Student: A tryptophan on one of the target's strands lies against the binder's first helix. What are these proteins?

Tutor: The target is a single-stranded DNA-binding protein from a Lentisphaerota bacterium, possibly just one domain, and the binder is a helical minibinder of 66 residues. Every structure, gain and loss here is a computational estimate, not a measurement.

Student: The target sequence is MATLRLNQVVLGGNLTRDPVLRRLPSGSSVAEFGLAIDDGYTSKTGEQVKQTCFVDVVVWDRRAESVHAYLHKGDCVIVVGRLTYQSWVNDKGERRSRLRVTAHNLQFVGGGRRSEAEALSDDGAEISDPVEAGAPDDDLPF

The starting binder is GLSDEELLNRIDIFMYQRMDRYKDEYEENGEPASERELEEFYREAARRFPGFTPEEMREFYEFLSQ

Structure prediction before any mutation:
């Protein structure tokens, strides 16, 4: 029998808090943040039904540094990644587990612009897209 | 040697196991972990995983506990 190997998620949402950055002893960087994903819908009677999915996202290396430098609570991002599974056994012998998303691509979506050290506000009047290398503006590709 | 992803995963699991213990103790006794206990844990974590300070371990713990 063939074994199917597919593990990919595409998510869009808003950061629930500022990202946290850590540097491992190897010198690699990792950033973590929470993502709130609105999954609401309109019922047949026209009522809005509010649903929100919350997920933790892990990002490595250059993307981690970009995320930490340029994203803040409330900012909007698109994440492409994979589910990663953690499990352990607690002191009572019970199994615990968690799912997180390990991102291999991120796109900043509108707002949240930070120019290098000089930005004091998000100025949506500027229309230029920043270059990916060294540009802290929105729409940075990974 | 361990990959960076494996190292981070082991640190996370070490944190979650302690959080589970403190949660169980709170449910049994009504008392959350004290500041002293948490600081001792952060030092223990830094000893277990060289290359991190206790303050960094506190930041990991607080992030994961949310």
């Amino acid at each position: 029998m063939a074994t199917l190997r597919l593990n990919q998620v595409v998510l869009g949402g808003n950061l629930t808090r500022d990202p946290v950055l850590r540097r491992l002893p190897s010198g690699s960087s990792v950033a973590e943040f929470g993502l709130a994903i609105d999954d609401g819908y309109t019922s047949k009677t026209g009522e809005q039904v509010k649903q929100t999915c919350f997920v933790d996202v892990v990002v490595w290396d250059r993307r981690a540094e970009s995320v930490h430098a340029y994203l803040h609570k409330g900012d909007c991002v698109i994440v492409v990644g994979r589910l990663t599974y953690q499990s352990w056994v607690n002191d009572k012998g019970e199994r615990r587990s968690r799912l997180r998303v390990t991102a291999h691509n991120l796109q900043f979506v509108g707002g949240g612009r930070r120019s290098e050290a000089e930005a004091l506000s998000d100025d949506g009047a500027e229309i230029s897209d920043p270059v990916e290398a060294g540009a802290p503006d929105d729409d940075l590709p990974f | 040697g361990l990959s960076d992803e494996e190292l981070l995963n082991r640190i996370d699991i070490f944190m979650y196991q302690r959080m589970d213990r403190y949660k169980d103790e709170y449910e049994e006794n009504g008392e959350p972990a004290s500041e002293r206990e948490l600081e001792e844990f952060y030092r223990e974590a830094a000893r277990r995983f060289p290359g991190f300070t206790p303050e960094e371990m506190r930041e990991f713990y607080e992030f994961l506990s949310q």

The first mutant is D12N+F60W. Binder Asp12 bonds to target Gln86 and Arg100 but sits near the negative Glu32, while binder Phe60 rests on target Arg22. Should this pair be avoided?

Tutor: No, it boosts predicted binding and becomes the running best. Asn12 only grazes those neighbours, and the binder's new Trp60 still rests on Arg22. Relief of charge repulsion or a broader ring against the arginine could each explain it.

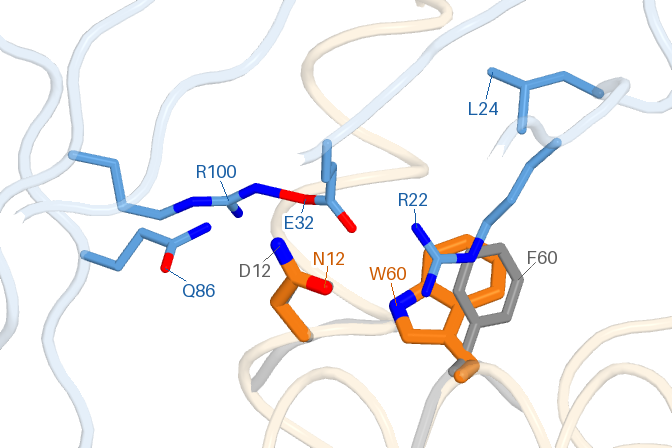
D12N+F60W near target Arg22, Glu32, Gln86 and Arg100, with old side chains gray, new ones orange and target residues blue. Dashes in these pictures mark polar contacts in a single prediction; the text goes by what most predictions agree on, which may be fewer bonds.

Student: Binder Asp4 hydrogen-bonds to target Ser26 and Ser28 and touches Leu24 and the target's own Trp60. Binder Trp60 lies on target Arg22. Is D4I+W60F a weaker or stronger partner?

Tutor: Much weaker, the model suggests, with no reliable placement. The starting design docks with Phe60, so I suspect Ile4, which cannot bond to the serines.

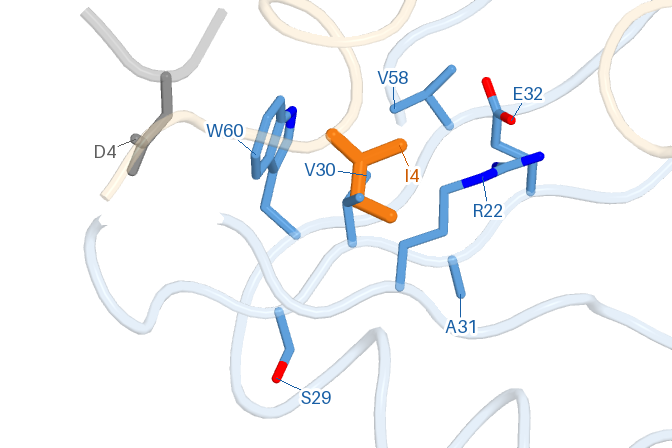
D4I laid onto the earlier design's pose, near target Val30, Glu32, Val58 and Trp60.

Student: Binder Asn9 hydrogen-bonds to target Gln86, and binder Arg21 forms a salt bridge with target Asp91. Is N9F+R21L a stronger binder?

Tutor: No, it's predicted to be weaker. Phe9 leans on Gln86 and Leu21 hardly reaches Asp91. Binder Tyr16 gains a hydrogen bond to target Arg98, but that apparently doesn't repay the lost polar links.

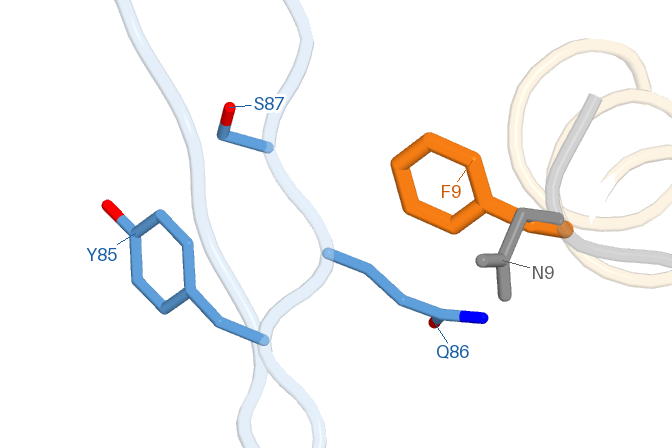
N9F beside target Tyr85, Gln86 and Ser87.

Student: D4M+R21K alters the binder's links to the target serines and Asp91. Should it be avoided?

Tutor: Yes, predicted binding drops steeply, and no convincing complex forms. Lysine keeps the positive charge, so methionine's inability to replace the serine bonds is the likelier cause.

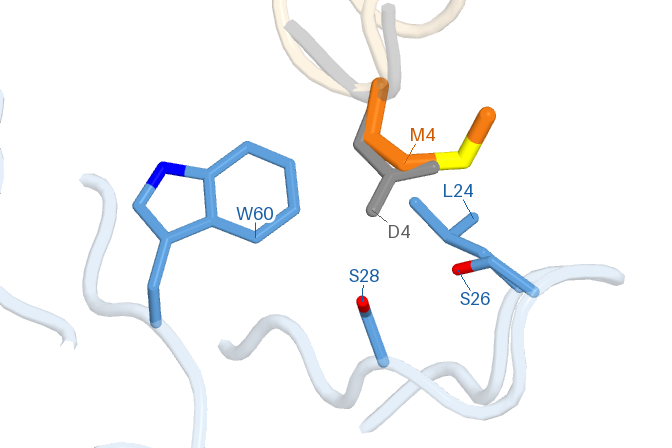
D4M among target Leu24, Ser26, Ser28 and Trp60.

Student: Binder Asp20 hydrogen-bonds to target Trp88, that tryptophan on the strand, and touches Asn90. Binder Gln66 touches target Arg17. Is D20L+Q66H weaker or stronger?

Tutor: Far weaker in the prediction, with no dependable pose. Leucine cannot accept a hydrogen bond from the tryptophan, though His66 may share the blame.

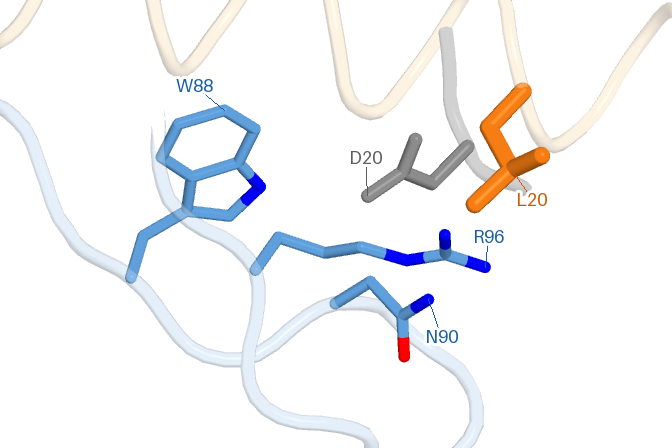
D20L near target Trp88, Asn90 and Arg96.

Student: R21W+E28I replaces the binder arginine paired with target Asp91 and a glutamate that just brushes target Lys92. Is it a stronger binder?

Tutor: No, the estimate is weaker. Trp21 lies against Asp91, Ile28 makes no lasting contact, and binder Tyr16 again bonds to target Arg98. A ring is probably a poor substitute for a charge pair.

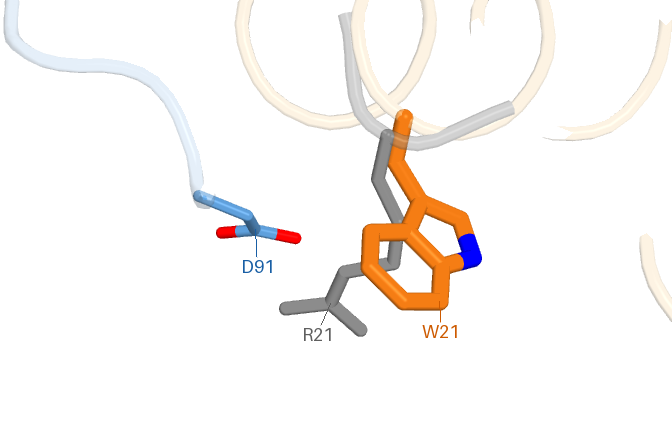
R21W beside target Asp91.

Student: D20I+W60F changes the binder residues facing target Trp88 and Arg22. Should it be avoided?

Tutor: Yes, computed binding falls sharply and the placement is uncertain. Isoleucine also lacks the aspartate's hydrogen-bonding oxygens, although the return to Phe60 may add to the loss.

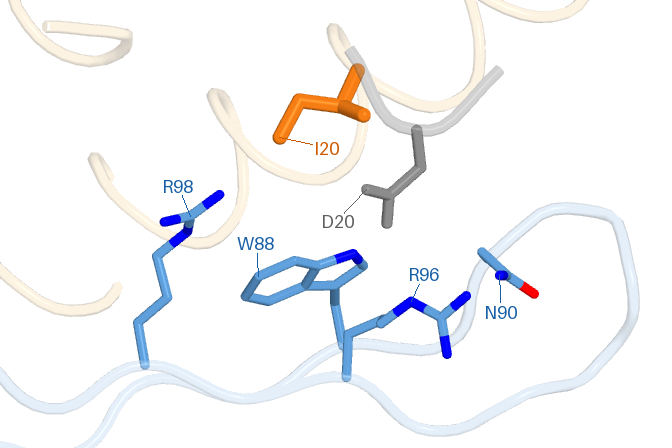
D20I laid onto the earlier design's pose, near target Trp88, Asn90, Arg96 and Arg98.

Student: D20L+G51S changes the same aspartate, plus a binder loop glycine that skims target Pro25. Weaker or stronger?

Tutor: Much weaker, it appears from the model, which cannot place it reliably. Losing Asp20 now accompanies a large drop with different partners, which implicates its bond to Trp88 without isolating it.

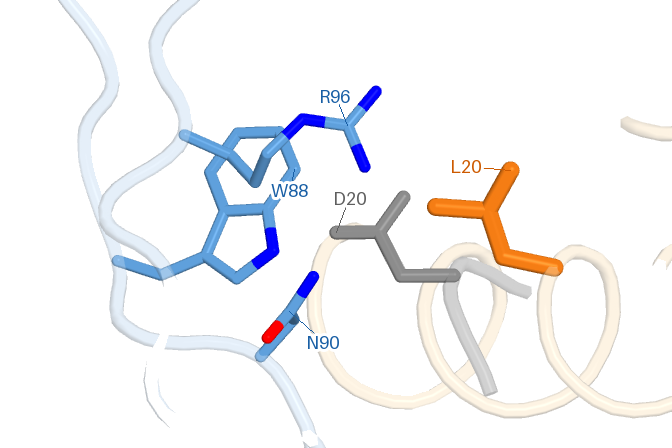
D20L with target Trp88, Asn90 and Arg96.

Student: Binder Ile13 touches target Trp88, binder Lys23 has no regular contact, and binder Phe63 lies against target Arg17, Val20, Glu32 and Phe33. Is I13P+K23E+F63Y a stronger binder?

Tutor: No, it's predicted to be far weaker, with no trustworthy pose. Proline breaks a helix's backbone hydrogen bonding, making Pro13 the main suspect, so this says little about the other replacements.

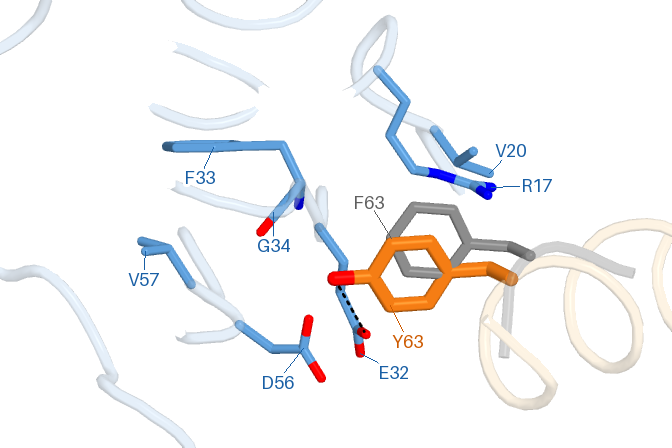
F63Y near target Arg17, Val20, Glu32 and Phe33.

Student: Binder Asp4 holds the target serines, and binder Glu5 only grazes target Trp60, Thr84 and Thr102. Should D4N+E5D be avoided?

Tutor: Yes, predicted binding drops. Yet Asn4 keeps the aspartate's contacts, and Asp5 adds a hydrogen bond to target Trp60. The contacts don't explain the loss, though the charge at position 4 may matter.

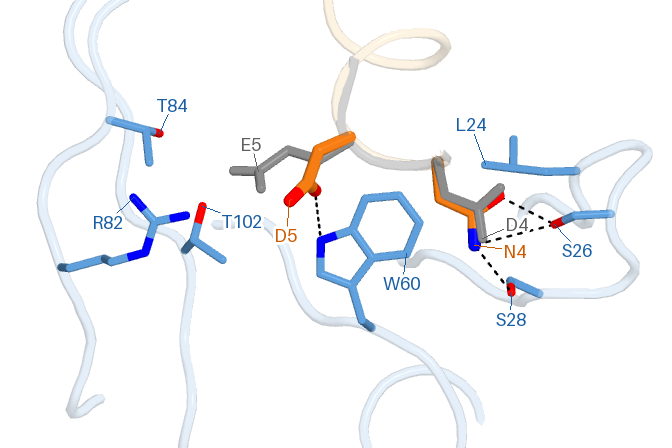
D4N+E5D near target Leu24, Ser26, Ser28 and Trp60.

Student: E5R+I13A+F63Y changes that binder glutamate, the isoleucine on target Trp88, and the phenylalanine by target Arg17 and Val20. Is it a weaker or stronger partner?

Tutor: Stronger, by the prediction, and it becomes the running best. Arg5 settles on target Trp60, and Ala13 still touches Trp88. Tyr63 adds hydrogen bonds to target Arg17 and the backbone of Asp18 and Glu32, while binder Asn12 now bonds to target Gln86. Some packing on target Trp88 and Lys92 is lost elsewhere. Arginine suits an aromatic face and tyrosine a partly polar patch, but neither can take sole credit.

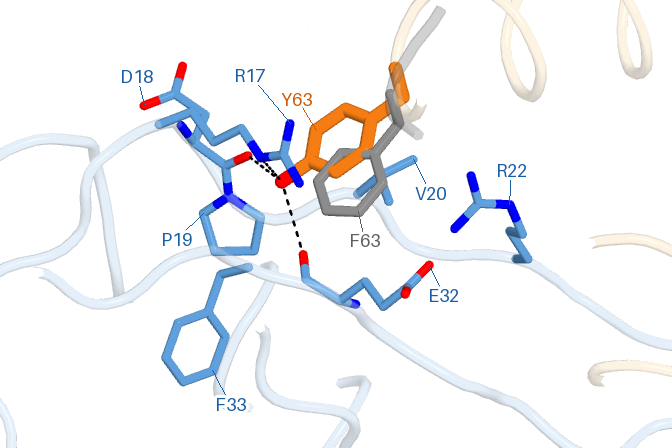
F63Y among target Arg17, Asp18, Val20 and Glu32.

Student: Binder Asp4 bonds to the target serines, binder Leu8 touches target Val30 and Trp60, and binder Gln66 now barely reaches target Arg17. Is D4F+L8F+Q66Y a stronger binder?

Tutor: No, it's modelled as much weaker. Phe8 extends to target Glu32 and Val58, and Tyr66 rests on Arg17. Phe4 keeps its packing but loses the serine bonds, which extra contact probably cannot replace.

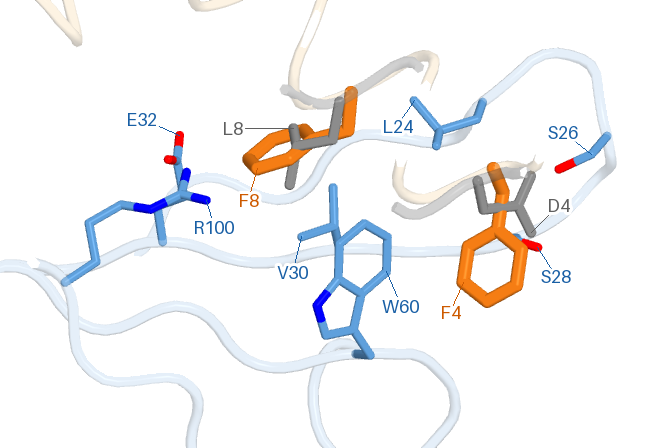
D4F+L8F near target Ser26, Ser28, Val30, Glu32 and Trp60.

Student: Binder Arg21 pairs with target Asp91, and binder Leu64 is at the edge of target Glu32. Should R21M+L64W be avoided?

Tutor: Yes, predicted binding drops a long way. Met21 touches Asp91 without a salt bridge, and Trp64 presses on target Glu32 and Asp56. Binder Asn12 switches from target Gln86 to Glu32, and binder Tyr63 loses a bond to Arg17, so the bulky ring may disturb its surroundings.

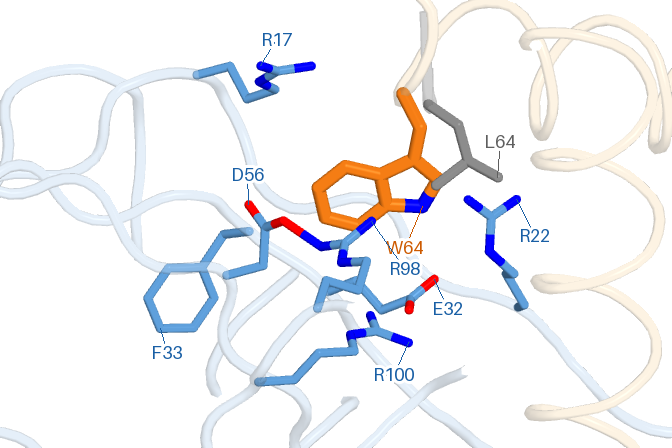
L64W near target Arg17, Glu32, Phe33 and Asp56.

Student: Binder Arg5 lies on target Trp60, and binder Pro50 brushes target Pro25. Is R5E+P50M weaker or stronger?

Tutor: Far weaker in the model, without a credible pose. Earlier designs dock with Glu5, so losing the arginine may not be the whole story. The proline might help shape the binder's loop.

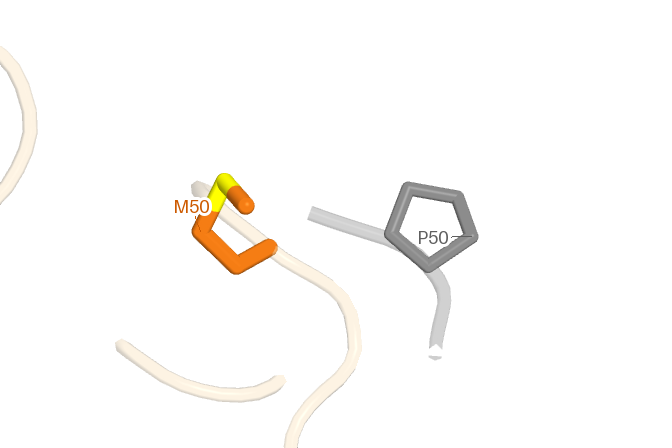
P50M laid onto the earlier design's pose, with no target residue close enough to draw.

Student: Binder Gln17 bonds to the backbone of target Val89 and to Asp91, and touches Asn90. Binder Arg21 also holds Asp91. Is Q17P+R21K a stronger binder?

Tutor: No, it's expected to be much weaker, and its position is unresolved. Proline removes the glutamine's bonds and probably distorts the first helix. Lysine's own effect remains unknown.

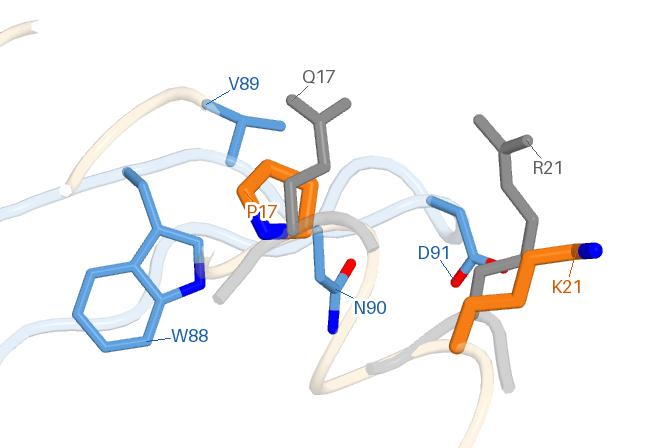
Q17P+R21K beside target Trp88, Val89, Asn90 and Asp91.

Student: Binder Arg21 and Asp24 form salt bridges with target Asp91 and Lys92, respectively. Should R21E+D24M be avoided?

Tutor: Yes, computed binding falls heavily. Glu21 puts a negative charge beside Asp91, and Met24 merely touches Lys92. Binder Asn12 and Gln17 lose hydrogen bonds too. This target loop seems to want complementary charges.

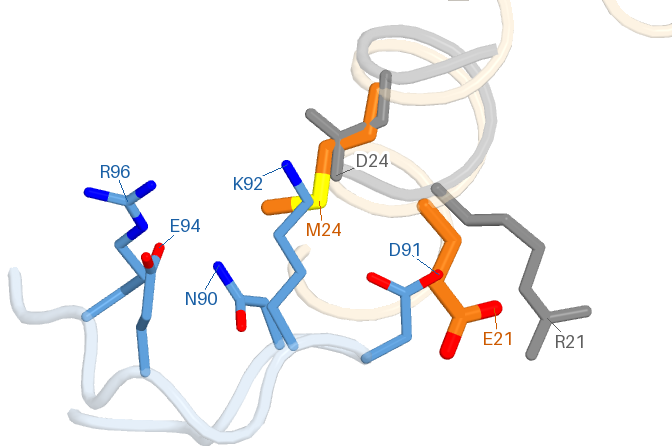
R21E+D24M near target Asn90, Asp91 and Lys92.

Student: R5E+Y63R replaces the binder arginine on target Trp60 and the tyrosine bonded around target Arg17. Weaker or stronger?

Tutor: Much weaker, the prediction says. Glu5 stays on Trp60 and gains a salt bridge with target Arg82. Arg63 keeps contact with target Asp18 and Val20 but brings positive charge close to Arg17. That repulsion and the lost tyrosine bonds plausibly outweigh the new bridge.

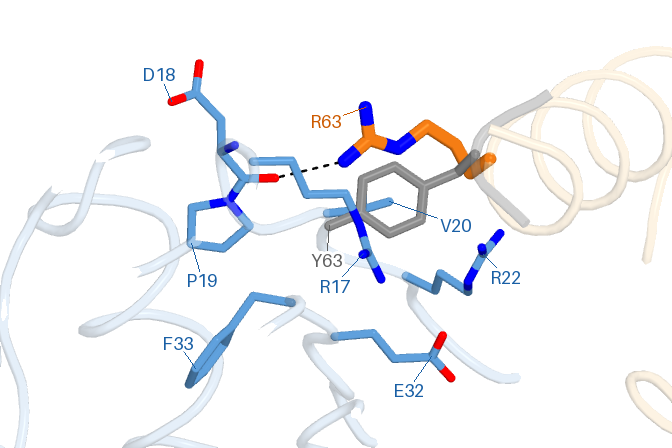
Y63R among target Arg17, Asp18, Val20 and Glu32.

Student: Binder Leu8 touches target Val30 and Trp60, and binder Asn9 now bonds to target Gln86 through its own backbone. Is L8Y+N9S a stronger binder?

Tutor: Yes, it's predicted to be stronger and becomes the running best. Tyr8 keeps the leucine's contacts, reaches target Val58, and hydrogen-bonds to Glu32 and Arg100. Ser9 preserves the backbone bond, and binder Gln66 bonds to target Arg17. A ring on the nonpolar patch with a hydroxyl at its charged rim is a plausible reason, though serine may contribute.

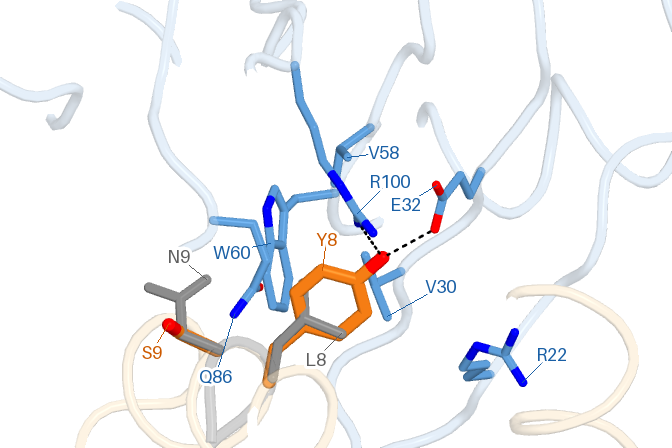
L8Y+N9S near target Val30, Glu32, Val58, Trp60, Gln86 and Arg100.

Student: Which design is best overall?

Tutor: That one, carrying E5R+L8Y+N9S+D12N+I13A+F60W+F63Y. Its interface is confidently modelled, and its predicted binding is far better than the starting design's. Its sequence is GLSDRELYSRINAFMYQRMDRYKDEYEENGEPASERELEEFYREAARRFPGFTPEEMREWYEYLSQ

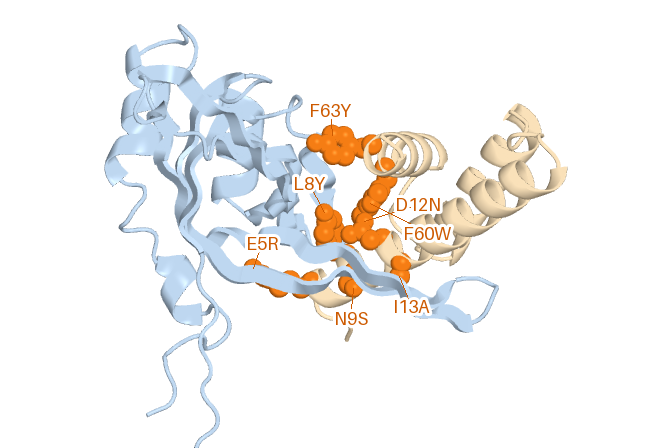
The whole final complex, with the target pale blue, the binder pale orange and side chains that differ from the start as orange spheres.

Student: So what does this target want from a binder?

Tutor: The predictions favor aromatic packing edged with specific polar bonds, although the replacements always come in groups, so single-position lessons are inferences.

On the binder's first helix, they favor Asp4 for target Ser26 and Ser28, Arg5 on target Trp60, and Tyr8 spanning target Val30, Glu32 and Arg100. Binder Ser9 and neutral Asn12 suit target Gln86. Around target Trp88, a small residue suffices at binder position 13, with Tyr16 packing and Asp20 accepting a hydrogen bond. Binder Gln17, Arg21 and Asp24 complement the target's Asp91 and Lys92. On the binder's third helix, they favor Trp60 against target Arg22 and Tyr63 by target Arg17 and Val20.

They argue against nonpolar side chains at binder positions 4, 20 and 21, proline within the first helix, and like charges facing target Asp91 or Arg17.